Designing a minibinder against the methyltransferase RsmD

The surface this binder covers is a proline-rich patch of loops, with some helix and strand, where nonpolar side chains lie beside acidic ones. It belongs to RsmD, the 16S rRNA (guanine(966)-N(2))-methyltransferase of Cyanophyceae. All structures and binding outcomes here come from computation, and none has been measured.

The target sequence is: MSIRIYGNRLLQTVPGLATRPTPARVRESVFNILQDRIQGSRWLDLCSGAGTMGAEALCRGAIEVVGIENSRAACRVIRANWEKVVLNLHPQPTFRLIQADVRQTIQRDKLLGIFDIIYFDPPYSAGLYDTVIPGLVPWLDPEGILMVEHRSSEPLQTHCNPLSVNKTYVYGTTSLTCFSPNAPQ

The starting binder, a helical protein of 69 residues, is: MSEEEFEKEIREELKKFKELSKKMKNGKVLEKGLYMFQYRLENAKDEEERGEILKDMRRFFKKLERRAQ

Predicted complex (target, then binder):
Amino acid sequence: MSIRIYGNRLLQTVPGLATRPTPARVRESVFNILQDRIQGSRWLDLCSGAGTMGAEALCRGAIEVVGIENSRAACRVIRANWEKVVLNLHPQPTFRLIQADVRQTIQRDKLLGIFDIIYFDPPYSAGLYDTVIPGLVPWLDPEGILMVEHRSSEPLQTHCNPLSVNKTYVYGTTSLTCFSPNAPQ
Amino acid sequence: MSEEEFEKEIREELKKFKELSKKMKNGKVLEKGLYMFQYRLENAKDEEERGEILKDMRRFFKKLERRAQ
């Protein structure tokens, strides 16, 4: 089973993965929204699944992708996908893949650095939004954007100081909420 | 370095950000940075985290200076 991304590239999928891959139309919309930001960027890919979003980011000009994924099977697929993608890109970007719980990693991993774009797509049943989103503040560049994929029926908080919602995009049952840093009014 | 010296150094960096905002054509980017770093400093757990914040502030400042060229 495979997923087609930018540049007609094919990615492996993770057999038996509990979460569904991001629908192609949502993925295309993400990169349309980010088109002026992706080139030269550092991308943090949280709960990476098969690594589709990170692979797209690499293909579209991100200079580095860091992924955090707890599943060993998923990490094996992600690594294979990203290795294949970067080999064929010039100049060649880099990636790091951390097999770990996202909650622990964002609190204690001093080697992450700060990112221009953070993409967060947890399993819907995991209840991770309220605990993880505030913990991402130290990792987001002040000019950065945090994009969170969630169910349309489960809207996110509109404020999470020092972040606030720019916009929510609705694609049927899937929604994409964009946060960015704001100065207080 | 003592805790007092570290706090003074952080406050000096925040003053630099504030002074730069008065001189920049687009001060909103700098104001976002100041807000983010002040928030992180207020919530920092230990000296190591405070040191990382200071490093990130300096990096951000240098990035903005290069763009102003």

Initially, binder helix 2 lays M36 and Y39 against target V137 and P162, while K63 and R67 on helix 3 form salt bridges with the target loop carrying D141 and E143. Every residue numbered above 100 is the target's, and the rest are the binder's. Each design is made from, and compared with, the best one so far, called the parent sequence.

The first design combines I10L, Q38G and Y39W, and it is predicted to bind better. On helix 2, W39 keeps the tyrosine's contacts with target V137, N161 and P162 but gives up its hydrogen bond to the N161 backbone. The broader ring may compensate, although positions 10 and 38, which have no lasting target contact, could act through the fold. All three edits are kept.

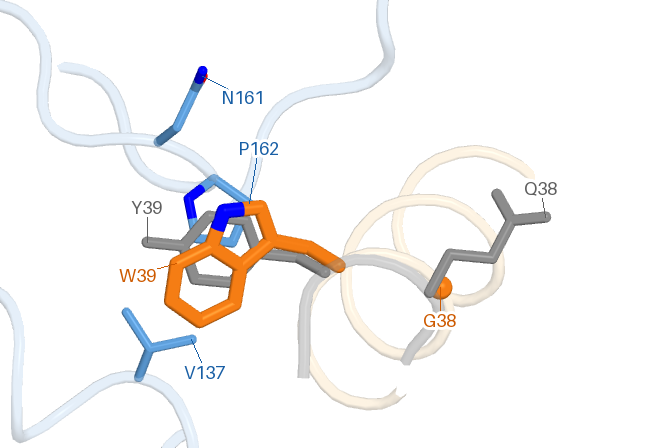
Y39W and Q38G near target V137, N161 and P162, with old side chains gray, new ones orange and target residues blue. Throughout, dashed lines are the polar contacts of just the one model drawn; the text counts only contacts that most of the models share.

With M36G, W39I, F60S and K63L, the next design is far inferior by the score. It cannot be placed reliably on the target, so only the old contacts offer clues. M36, W39 and F60 cover nonpolar surface in the parent sequence, and K63 pairs with target D141 and E143. Removing so much at once probably leaves too little interface.

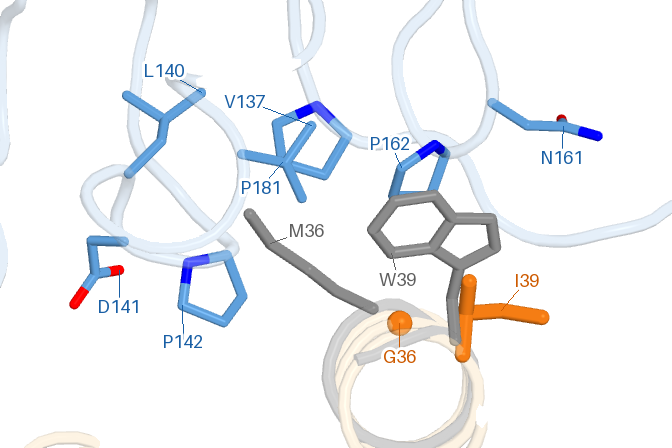
M36G and W39I, overlaid on the parent's pose, near target V137, P142 and P162.

Together, K32L, F37Y, E52V and F60Y are expected to enhance affinity. L32 trades contact with target N182 for P142, Y37 stays against P142, and Y60 adds D141, while V52 only grazes K110. Surrounding a proline with leucine and aromatic rings plausibly buries it well, though no single edit can be credited. This becomes the parent sequence.

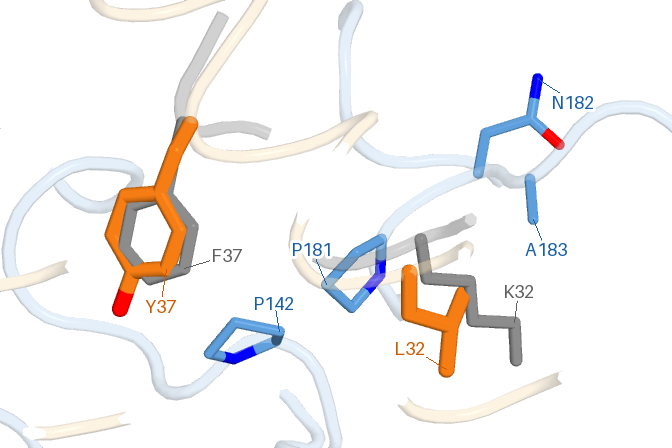
K32L and F37Y beside target P142, N182 and A183.

A design carrying V29I, M36L and V52I is predicted to bind much worse. The edits are chemically conservative, yet no dependable binding arrangement emerges. M36 reaches target V137, L140, P142 and P181, and the shorter, branched leucine may fit that site poorly, but either isoleucine could also be responsible. The edits are dropped.

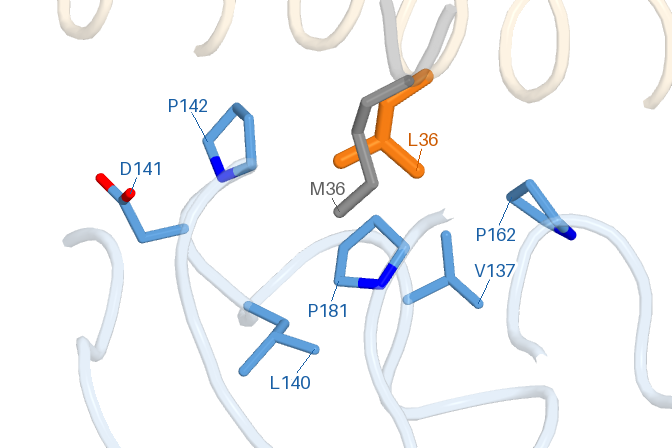
M36L among target V137, L140, P142 and P181.

The edits M36F, R40L and D56N give a design that is superior by the score. F36 sits among target V137, P142, P162 and P181, a natural setting for a flat ring, and L40 replaces a charged side chain with a nonpolar one beside V137. On helix 3, D56 hardly meets the target, whereas N56 rests against I114 and W139 and hydrogen-bonds to the P138 backbone. An amide can donate such a bond, which a carboxylate cannot. Binder E48 also gains a salt bridge with target R108, and all three edits carry forward.

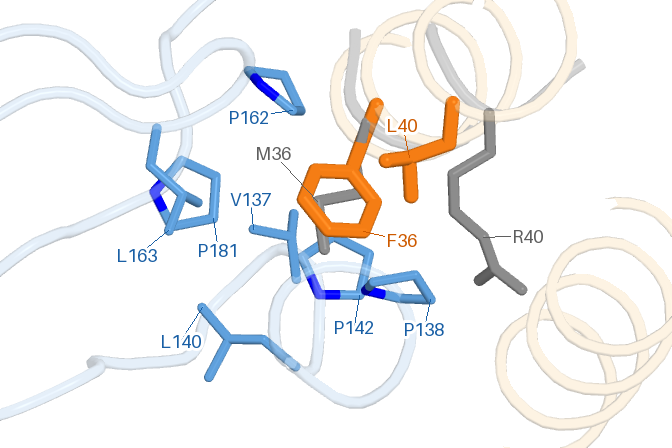
M36F and R40L with target V137, P138, P142, P162 and P181.

Next, V29L, F36Q and E49P are expected to reduce affinity sharply. The binder shifts, and Q36 leaves the phenylalanine's site to hydrogen-bond with the backbone of target P138. L29 adds contact with P142, but Y60 loses a hydrogen bond to E143. Lost ring packing is a likely cost, and P49 may also disturb helix 3. The parent sequence stands.

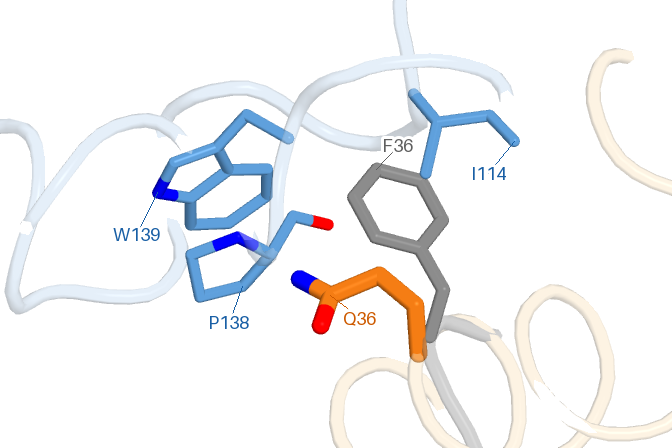
F36Q, with the old binder overlaid on the new pose, near target I114, P138 and W139.

Combining Y35F, Y37A, L40P and I53A yields a far inferior design by the score, and it is discarded. Its position on the target is uncertain. The alanines trim side chains that lie against target P142 and P138, while proline, lacking a backbone amide hydrogen, may distort helix 2 where L40 meets V137 and P162.

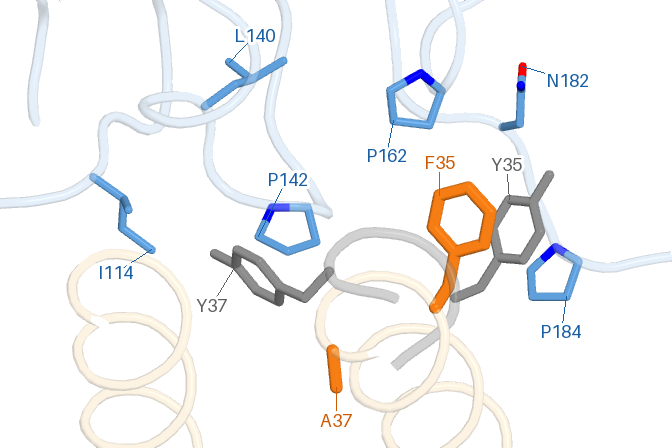
Y35F and Y37A, overlaid on the parent's pose, near target P142, N182 and P184.

With L32Y, F36W and V52K, the design is predicted to bind far worse. W36 adds target L140 and L163 to its neighbors, so a wider reach does not guarantee improvement. Y32 leaves P142, K52 loses the valine's contacts with R108 and D109, and the salt bridge from binder E48 to R108 disappears. Crowding on helix 2 or a positive charge near R108 could be the cause. None of these edits is kept.

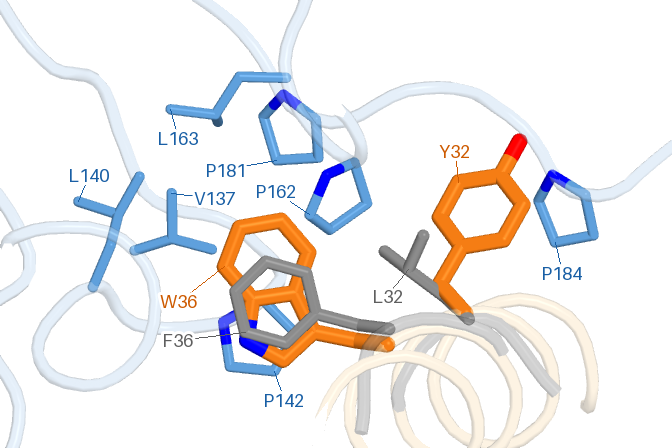
F36W and L32Y with target L140, P142, L163 and P184.

The set F36H, E48R and K55L is expected to leave affinity about unchanged. H36 holds target P142 and P181 but not V137 or P162, and the other edits remove salt bridges to R108 and D109. New contacts from binder L32 and Y35 around target A183 may offset this, or those exposed bridges may contribute little. The parent sequence is retained.

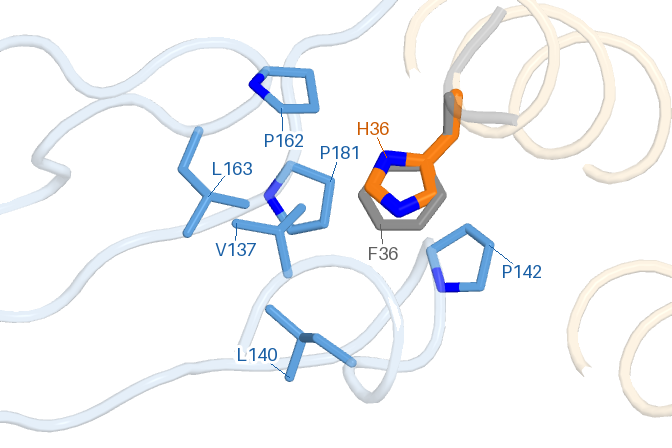
F36H among target V137, P142, P162 and P181.

A design with V29P and L32A is superior by the score and becomes the parent sequence. P29 touches target E143 as valine does, A32 only brushes P142 and P184, and Y35 picks up N182 and A183. Proline is often tolerated near the start of a helix and may help position helix 2, but the contacts do not clearly explain the gain.

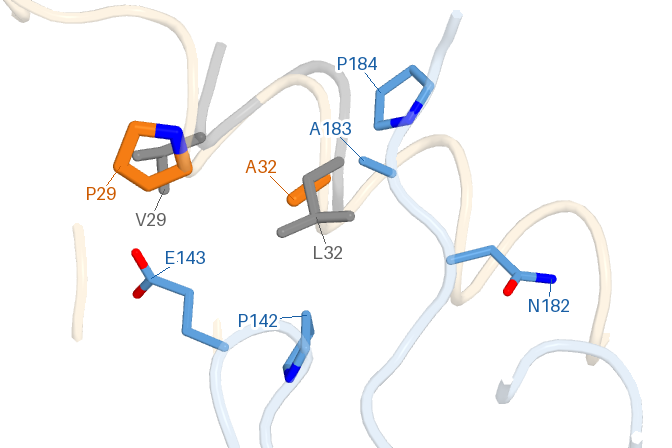
L32A and V29P near target P142, E143 and P184.

On helix 3, E48I, V52L, N56L and Y60A are expected to reduce affinity greatly. The complex cannot be modelled with confidence. The edits remove the groups that bond to target R108, the P138 backbone and E143, along with the ring covering I114, D141 and P142. Aliphatic side chains apparently cannot replace this combination, and the design is set aside.

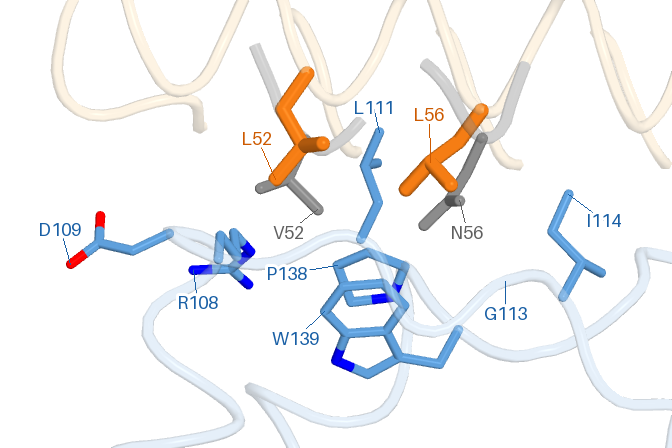
N56L and V52L beside target R108, I114, P138 and W139.

After F36Y, I53H and R59L, the design is level with the parent sequence by the score and does not replace it. Y36 keeps the ring contacts and adds a hydrogen bond to the backbone of target V137, while H53 stays against P138. L59 forfeits the arginine's salt bridge with D109, so gains and losses may cancel.

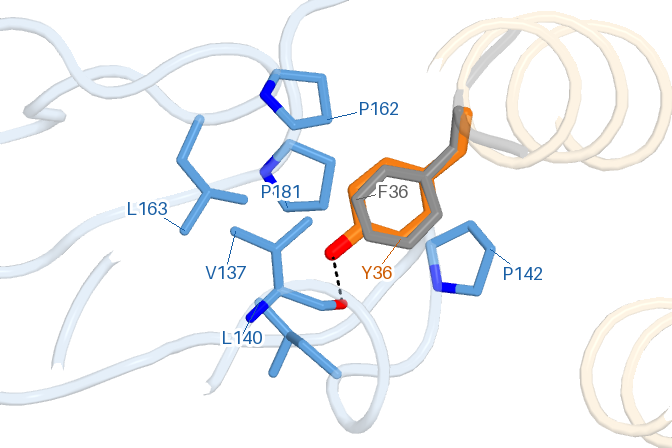
F36Y with target V137, P142, P162, L163 and P181.

The design bearing A32V, Y37F and R67M is predicted to bind much worse. F37 still meets target P142, but M67 loses the salt bridge to E143. The binder moves, taking P29 off E143 and bringing its K45 near the like-charged target K110. R67 may help hold the orientation, although its edit is not tested alone. The parent sequence stays.

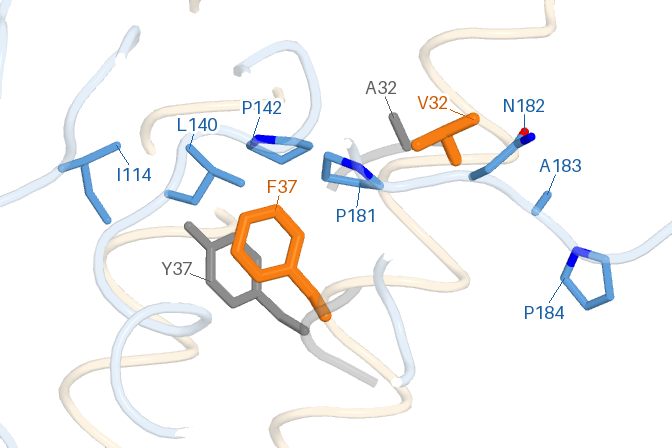
A32V and Y37F near target P142, P181 and N182.

Introducing E13L, A32L and F61Y is expected to enhance affinity, and these edits are kept. The restored L32 lies against target P142 and E143, while L13 and Y61 make no persistent target contact and may act within the binder. Both removing and restoring L32 occur in improved designs, which shows how little a grouped result says about one edit.

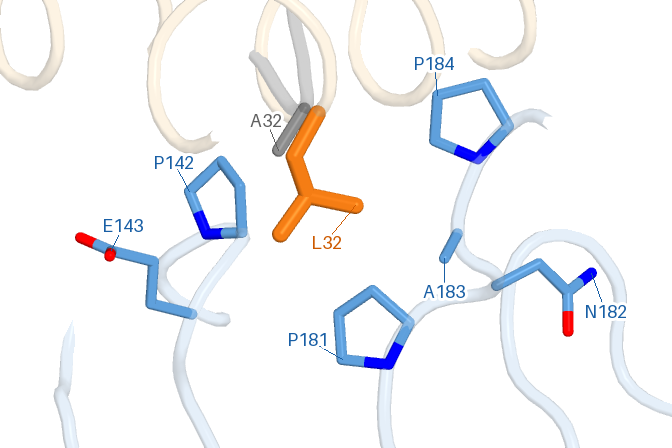
A32L beside target P142, E143 and P184.

The pair P29K and F36Y is inferior by the score and is not adopted. K29 touches target E143 without forming a salt bridge, and L32 slips off E143. Y36 keeps its packing and hydrogen-bonds to the V137 and L140 backbones. Since the earlier Y36 design is level with its parent, losing P29 may be the cost, though the hydroxyl's bonds may also barely repay the price of shedding water.

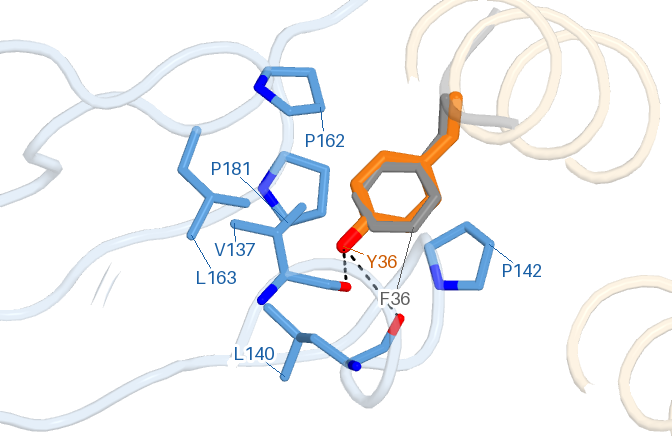
F36Y among target V137, L140, P142, P162 and P181.

The best design overall is the one that adds E13L, A32L and F61Y. It has a confidently modelled interface and is predicted to bind far better than the start, from which it differs by I10L, E13L, V29P, K32L, M36F, F37Y, Q38G, Y39W, R40L, E52V, D56N, F60Y and F61Y.

Its sequence is: MSEEEFEKELRELLKKFKELSKKMKNGKPLELGLYFYGWLLENAKDEEERGVILKNMRRYYKKLERRAQ

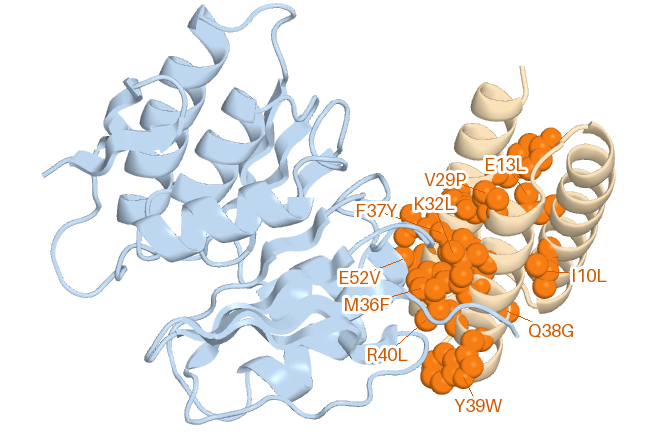
The whole final complex, with the target pale blue, the binder pale orange and side chains that differ from the start as orange spheres.

Against this target, the predictions favor a largely nonpolar face on binder helix 2. Phenylalanine at 36 sits among target V137, P142, P162 and P181, supported by W39 and L40 on P162, L32 and Y37 on P142, and P29 and Y35 at the margins. On helix 3 they favor mixed chemistry: compact nonpolar residues at 52 and 53, an amide at 56 for the P138 backbone, and tyrosine at 60 to cover P142 and bond to E143. Positive residues at 63 and 67 meet the acidic D141 and E143, whereas the salt bridges from 48, 55 and 59 appear more negotiable.

The predictions disfavor designs that shrink the interface rings, put proline at 40 or 49, or remove the charge at 63 or 67. At 36, histidine and tyrosine can be tolerated, while glycine, leucine, glutamine and tryptophan appear only in designs predicted to bind far worse. Because every design changes several residues, these preferences are inferences from combinations of edits.